# Substitutions in a nanobody directed at a bacterial cupin domain

A site that mixes aromatic rings, charged groups and exposed backbone poses a problem of balance: a binder must cover the nonpolar surface while satisfying the polar groups it takes away from water. The target here, a bacterial cupin domain protein, offered such a site across its strands and loops, and the binder was a nanobody (VHH). All structures and all effects of sequence changes were inferred by computation, not measured.

Target sequence: MPIIQGPNANVPTAEFAHWGLATFKTGMRNVTRAHFHDCDEFVFMISGVMVMRSEGVEYTLRKGDVLVTRMGDEHEILEILEDTTYFWLETELRGRKRTGHLHRGEDD

Starting nanobody: EVQLVESGGGVVQPGGSLRLSCVASRIIFISFPMAWYRQTPGNQRDWLATISFGGSASYADSVKGRFTVSRDNAKNTVYLQMNSLRPEDTALYYCRDRGFGYWGQGTLVTVSS

In silico complex, binder last:
């Protein structure tokens, strides 16, 4: 079956470990906490408008935009301005163990 | 390791109330929105509510005004307060992280007279 059905799936590949679809309604604020990953992450805007901060800079993301968050980049989703759907991808850990979402000054 | 554990389900009469809890690993809970879904046999899981890290919530029309989602970040726990329960609310209730998309094992709610 050439289709891996969503919304979230894990397919072992050489380059990508995890991906999924996310949806959020207009008016949601402080959507995520500021955090960073042990891998690179790509956010592909399918529809809507949302505000993200990455490494201290705010970006308003719209349909067709891609935000790239490199390993260690601190980022967060601040606000959903229009009902939003995006697809996200995370890269393979290159032999490292996943520690998940990390925060400055906290153990997880 | 990612873990999500629901609890608080049970049998209740129509018009009754229940509070469900979902305890999540700190990595998932502290960073991400959390959501509640429910499922009846033979059907897809239905979205019910989402709560952001900062406490902003949204609801499906079918539960708006009857269900309230909340979270306690210090306890890594999200709650679903269910009031005015109806027989059609009978389902297996799941919490889900809105980051990685993991599901809990579910907690059963049965509403019957």
């Amino acid at each position: 079956m050439p289709i891996i059905q969503g919304p979230n799936a894990n397919v072992p590949t050489a380059e990508f470990a995890h991906w999924g679809l996310a949806t959020f309604k207009t008016g949601m604020r402080n959507v995520t906490r500021a955090h960073f990953h042990d891998c690179d992450e790509f956010v592909f805007m399918i529809s809507g408008v949302m505000v993200m901060r990455s490494e201290g800079v705010e970006y308003t993301l719209r349909k067709g935009d891609v935000l790239v968050t490199r390993m260690g980049d601190e980022h967060e989703i601040l606000e959903i301005l229009e009902d939003t759907t995006y697809f996200w991808l995370e890269t393979e850990l290159r032999g490292r163990k996943r520690t998940g979402h990390l925060h400055r000054g906290e153990d997880d | 390791e990612v873990q999500l554990v629901e609890s608080g389900g049970g049998v209740v009469q129509p018009g009754g109330s229940l509070r469900l809890s979902c305890v999540a690993s700190r990595i998932i809970f502290i960073s991400f929105p959390m959501a509640w879904y429910r499922q009846t046999p033979g059907n897809q899981r239905d979205w019910l509510a989402t709560i952001s890290f900062g406490g902003s919530a949204s609801y499906a029309d079918s539960v708006k005004g009857r269900f309230t989602v909340s979270r306690d970040n210090a306890k890594n726990t999200v709650y679903l307060q269910m009031n005015s329960l109806r027989p059609e609310d009978t389902a297996l209730y799941y919490c889900r992280d809105r980051g990685f998309g993991y599901w809990g094992q579910g907690t059963l709610v049965t509403v019957s007279s």

Residues are numbered sequentially along each chain, not by an antibody scheme. In the starting model, the nanobody's CDR1 and CDR2 loops lay along target residues Met28 to Arg33, while CDR3 reached target Asn8 and His101. Each mutant was made from, and compared with, the best design up to that point, called the parent. All substitutions were in the nanobody.

Mutant 1. The CDR3 substitutions p.Gly99Tyr and p.Gly101Asn had a positive predicted effect. Gly99 had only grazed target Trp88, whereas tyrosine packed against Trp88 and His101 and hydrogen-bonded to Glu41. Asn101 met target Asn8, where glycine had made no lasting contact. Both side chains plausibly filled unused space, although their contributions were not separated here. This mutant became the parent.

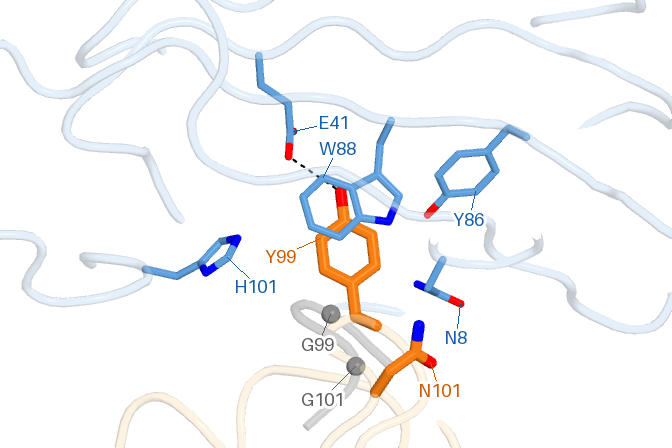
Substitutions p.Gly99Tyr and p.Gly101Asn with target Asn8, Glu41, Trp88 and His101; old side chains are gray, new ones orange and target residues blue. Each close-up shows one of several predicted models, with close polar atoms joined by dashes; the description keeps to bonds found in a majority of the models.

Mutant 2. Combining p.Arg26Lys in CDR1 with p.Phe53Ser in CDR2 was predicted to impair binding severely. Arg26 had been marginal, brushing target Thr99, but Phe53 had paired its backbone with target Asn30 and Val31 and rested against Thr32 and Arg33. The mutant could not be placed reliably. Loss of the ring was the likelier cause, though neither change was tested alone.

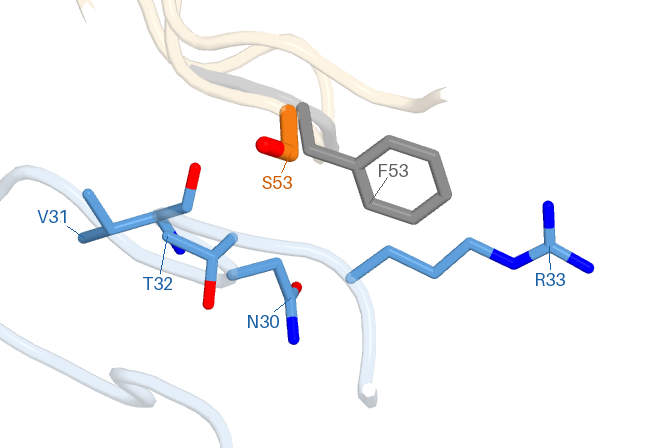
Substitution p.Phe53Ser, laid onto the parent's pose, with target Asn30, Val31, Thr32 and Arg33.

Mutant 3. For p.Ile27Leu in CDR1 with p.Thr50Tyr in CDR2, the predicted effect was strongly negative. Ile27 had scarcely reached target Asp108, while Thr50 had sat against Met28. No dependable arrangement emerged. Tyrosine may have been too large for the space beside the methionine, but the leucine could not be excluded as a cause.

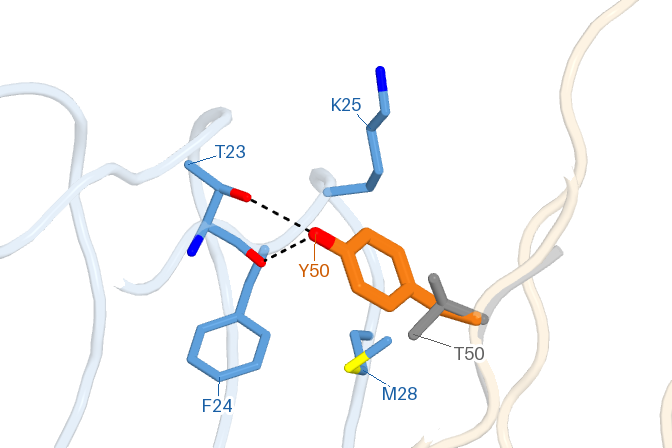
Substitution p.Thr50Tyr with target Thr23, Phe24, Lys25 and Met28.

Mutant 4. On its own, p.Phe32His in CDR1 was predicted to impair binding. The phenyl ring had lain against target Thr32, His35 and His101, and with histidine the placement of the nanobody became uncertain. A smaller, more polar ring presumably covered these residues less well and cost more to remove from water.

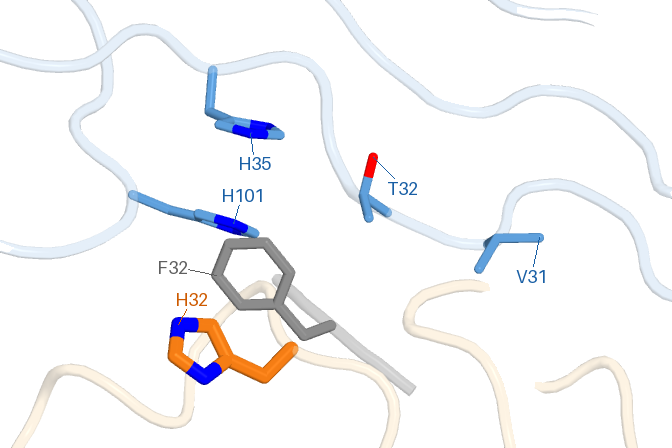
Substitution p.Phe32His with target Val31, Thr32, His35 and His101.

Mutant 5. A large negative effect was predicted for p.Ser56Ala in CDR2. Serine had touched target Met28 and Arg29 and hydrogen-bonded to the Arg29 backbone. The alanine mutant had no convincing pose. Since alanine differs only in lacking the hydroxyl, that bond probably helped hold CDR2 against the target loop.

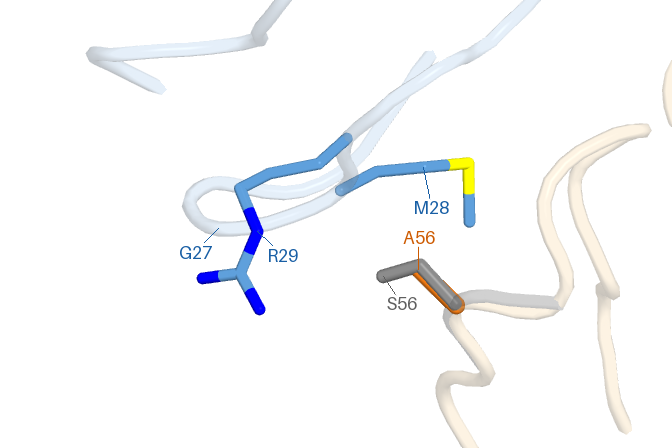
Substitution p.Ser56Ala, laid onto the parent's pose, with target Gly27, Met28 and Arg29.

Mutant 6. The CDR1 substitution p.Phe32Tyr was predicted to improve binding. Tyrosine kept the packing on target Thr32, His35 and His101, extended it to His37 and hydrogen-bonded to His35. The pose also shifted: nanobody Thr50 reached target Phe24, and nanobody Arg98 gained a salt bridge to Glu41 while losing a bond to the Thr23 backbone. Unlike histidine, tyrosine added polarity without sacrificing the six-membered ring, which may explain the difference. This mutant became the parent.

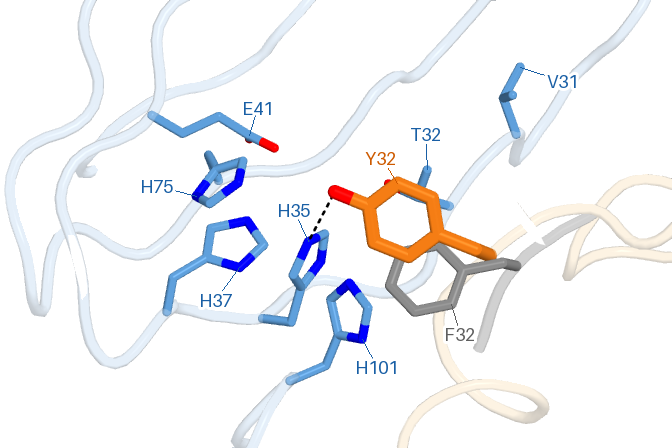
Substitution p.Phe32Tyr with target Thr32, His35, His37 and His101.

Mutant 7. With p.Ser52Ala in CDR2, the predicted effect was sharply negative. Ser52 had nestled against target Met28 and Val31 and hydrogen-bonded to the backbone of both Arg29 and Asn30. Without its hydroxyl, no reliable complex was obtained. As at position 56, a small polar group seemed necessary to satisfy the target's exposed main chain.

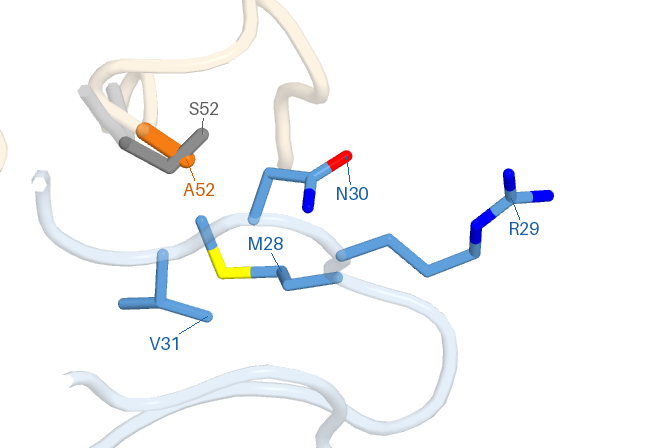
Substitution p.Ser52Ala with target Met28, Arg29, Asn30 and Val31.

Mutant 8. Introducing p.Phe100Tyr into CDR3 was predicted to impair binding. Phe100 had made no persistent contact in the parent, whereas tyrosine packed on target Trp88 and hydrogen-bonded to Glu90. Other bonds formed too, but the nanobody lost the link from Ser31 to target His103, the packing of Thr50 on Phe24 and the salt bridge from Arg98 to Glu41. The rearrangement apparently cost more than the new contacts returned.

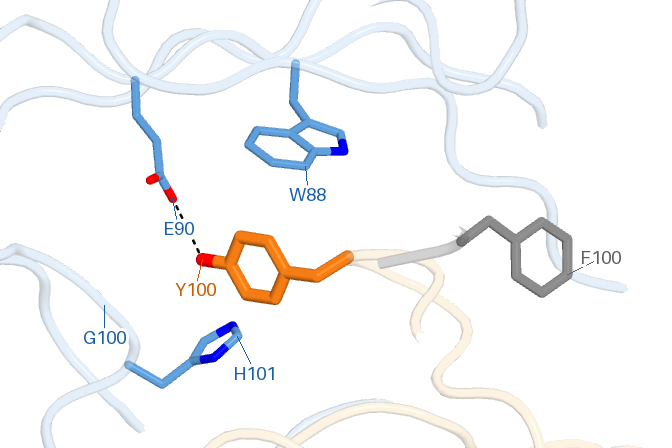
Substitution p.Phe100Tyr, with the parent laid onto the new pose, beside target Trp88, Glu90, Gly100 and His101.

Mutant 9. Together, p.Ile30Thr in CDR1 and p.Tyr99Gly in CDR3 had a strongly negative predicted effect. Residue 30 only skimmed target Arg33 in either form. Tyr99, however, had packed on target His18, Trp88, Glu90 and His101, hydrogen-bonding to the last two, and glycine retained just a glancing contact with Trp88. The bond from nanobody Tyr32 to target His35 also disappeared. Removing the ring at position 99 looked the more damaging change.

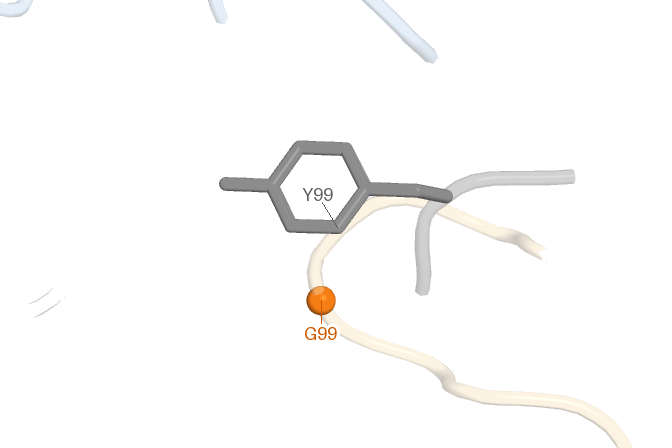
Substitution p.Tyr99Gly, with the parent laid onto the new pose and no target residue near enough to be drawn.

Mutant 10. Taken alone, p.Ile30Thr was predicted to impair binding. Isoleucine had only brushed target Arg33, and threonine only brushed His101, so their own contacts did not explain the result. Elsewhere, nanobody Tyr32 let go of target His35 and Thr50 of Phe24, suggesting an indirect effect on how the loops sat. The penalty was milder than in mutant 9, which supported a separate contribution from Tyr99.

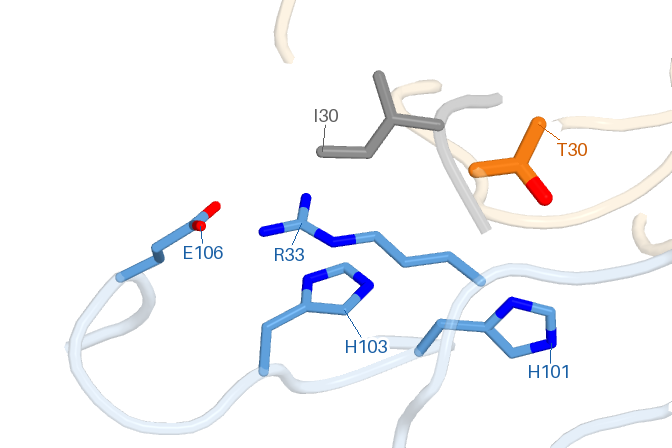
Substitution p.Ile30Thr with target Arg33, His101, His103 and Glu106.

Mutant 11. The predicted effect of p.Arg98Leu in CDR3 was positive. Arginine had formed salt bridges with target Glu41 and Glu90 and packed on Trp88, yet leucine made only faint contact with Phe24. In CDR1, Ser31 exchanged its hydrogen bond to target His103 for one to His101 and gained packing on Arg33, while Tyr32 left His35 and bonded to Tyr86. The salt bridges may not have repaid the cost of burying a charge, or the shorter side chain may have let CDR1 settle better. This mutant became the parent.

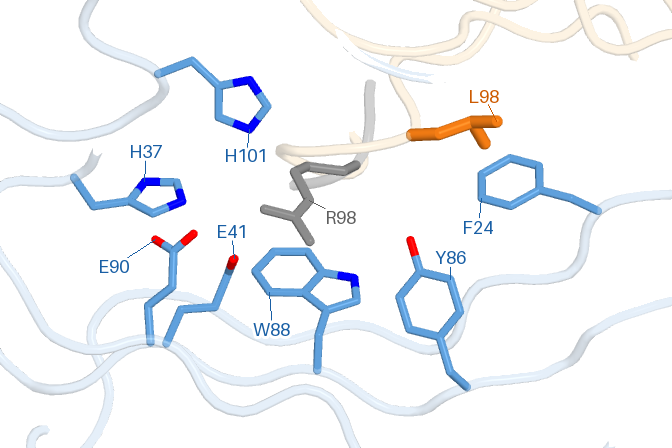
Substitution p.Arg98Leu with target Phe24, Glu41, Tyr86, Trp88 and Glu90.

Mutant 12. The adjacent CDR3 substitutions p.Leu98Ile and p.Tyr99Asn were predicted to impair binding greatly. Isoleucine packed more fully on target Phe24 than leucine had. Asparagine hydrogen-bonded to target His101 but gave up the tyrosine's packing on Trp88, Glu90, Gly100 and His101 and its bond to Glu90. Nanobody Phe100 also lost target His18. The result was consistent with a need for the ring at position 99, although isoleucine may have contributed.

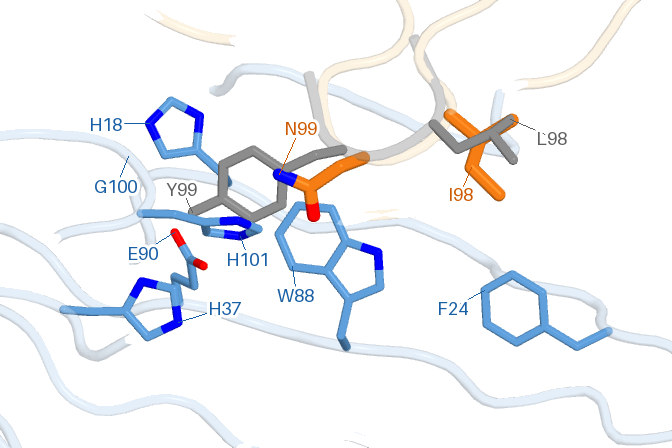
Substitutions p.Leu98Ile and p.Tyr99Asn with target Phe24, Trp88, Glu90 and His101.

Mutant 13. A negative effect was predicted for p.Gly54Ser in CDR2. Serine preserved glycine's backbone hydrogen bond with target Asn30, packed on that residue and added a bond to the Arg29 backbone. Nearby, however, nanobody Ser52 lost its packing on target Met28 and its bond to the Asn30 backbone. A side chain in this turn seemed to disturb a more valuable neighbor.

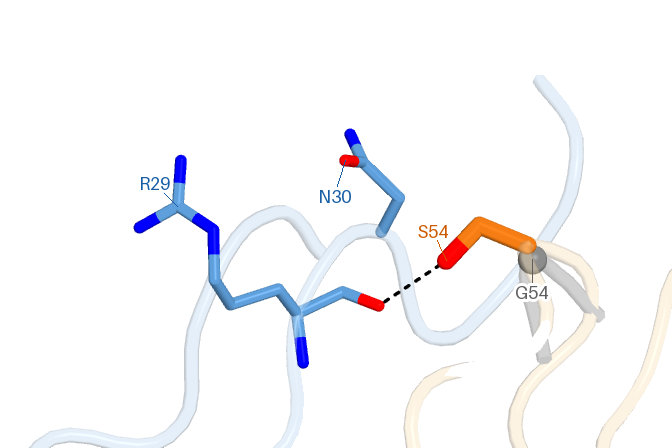
Substitution p.Gly54Ser with target Arg29 and Asn30.

Mutant 14. Pairing p.Ser31Tyr in CDR1 with p.Gly54Ala in CDR2 was predicted to impair binding substantially. Tyrosine lay against target Arg33 and His103 but lacked serine's hydrogen bonds to the Arg33 backbone and His101. Alanine lost the backbone bond to target Asn30, and nanobody Ser52 shed the same contacts as in mutant 13. Added bulk may have pushed both loops off the target backbone, with each substitution's share unknown.

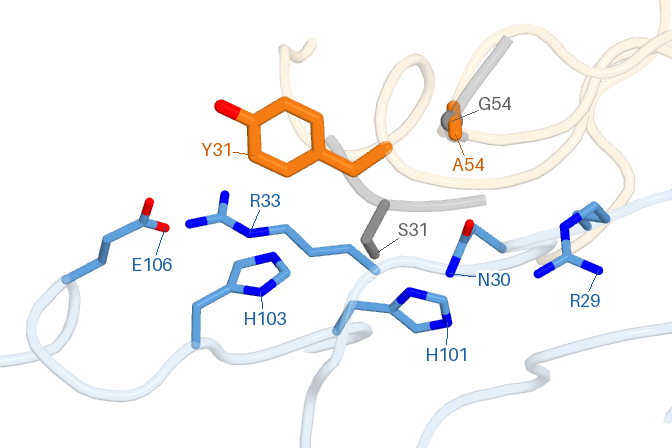
Substitutions p.Ser31Tyr and p.Gly54Ala with target Arg29, Asn30, Arg33, His101 and His103.

Mutant 15. For p.Ser58Tyr in CDR2 with p.Leu98Lys in CDR3, the predicted effect was markedly negative. Tyrosine kept serine's contact with target Lys25 and added Met28 and a bond to the Thr23 backbone, while lysine lost leucine's light touch on Phe24 and found no stable partner. Nanobody Trp47 parted from target Lys25, and Thr50 from Phe24. Either the larger ring or the restored charge could have been responsible.

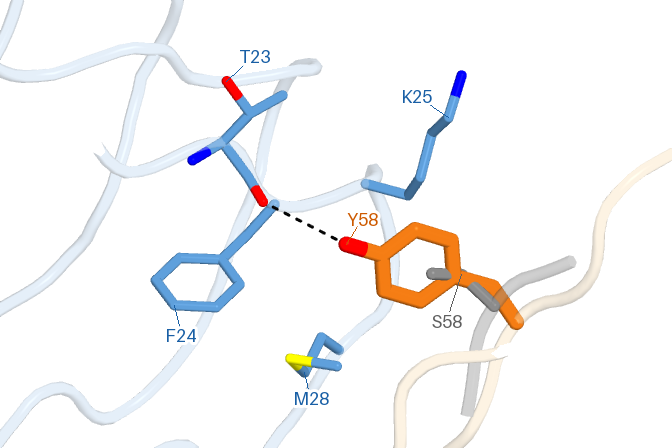
Substitution p.Ser58Tyr with target Thr23, Phe24, Lys25 and Met28.

Mutant 16. The combination of p.Gly54Asn in CDR2 and p.Phe100Gln in CDR3 was predicted to impair binding heavily. In the parent, Gly54 had paired with the backbone of target Asn30, and Phe100 had packed on His18. The mutant's position could not be established. The result matched the other replacements of Gly54, but loss of the phenyl ring may also have mattered.

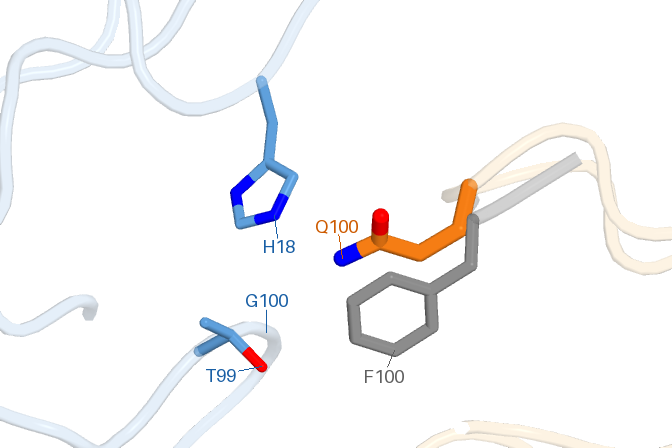
Substitution p.Phe100Gln with target His18, Thr99 and Gly100.

Mutant 17. The CDR2 substitution p.Ser56Gln had a negative predicted effect. Glutamine kept serine's packing on target Arg29 and the hydrogen bond to its backbone, but lost Met28. The penalty was smaller than alanine's had been in an earlier parent, suggesting that the bond mattered most and that a short side chain fitted best.

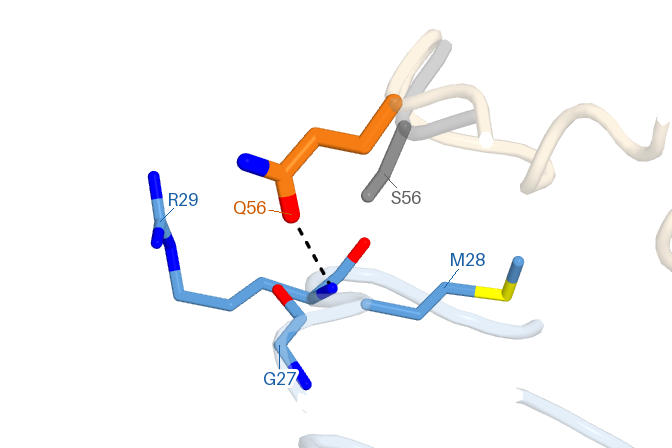
Substitution p.Ser56Gln with target Gly27, Met28 and Arg29.

The best design overall was mutant 11, carrying p.Phe32Tyr, p.Arg98Leu, p.Gly99Tyr and p.Gly101Asn. Its predicted binding was much better than that of the starting nanobody, although the modelled interface was only moderately certain.

Final nanobody: EVQLVESGGGVVQPGGSLRLSCVASRIIFISYPMAWYRQTPGNQRDWLATISFGGSASYADSVKGRFTVSRDNAKNTVYLQMNSLRPEDTALYYCRDLYFNYWGQGTLVTVSS

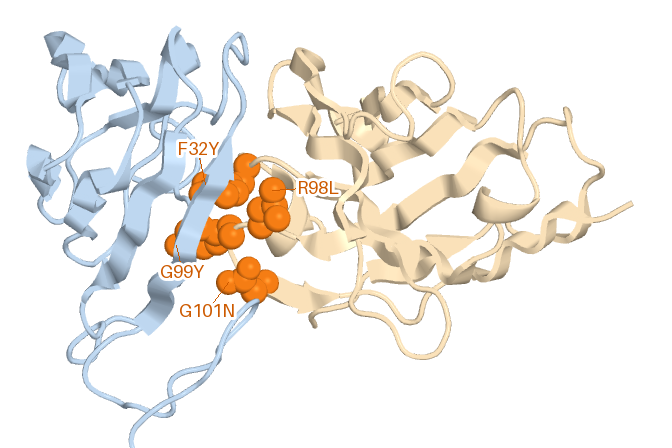
The final complex, with the target pale blue, the nanobody pale orange and the side chains that differ from the start as orange spheres.

Along the target loop from Met28 to Arg33, the predictions favored a close fit to the backbone, with small hydroxyl side chains at nanobody positions 52 and 56 and glycine at 54. Ser31, Thr50 and Phe53 also lined this loop and appeared worth keeping, though they were changed only in pairs. Near target His101, the predictions favored rings with a polar tip: nanobody Tyr32 reaching target Tyr86, and Tyr99 covering Trp88 and bonding to Glu90. Nonpolar residues were preferred in the neighboring nanobody positions, with isoleucine over threonine at 30, leucine over arginine at 98 and phenylalanine over tyrosine at 100. The changes to avoid, on these predictions, were removing the CDR2 hydroxyls, crowding the CDR2 turn, shrinking either tyrosine ring and adding local contacts at the expense of established ones.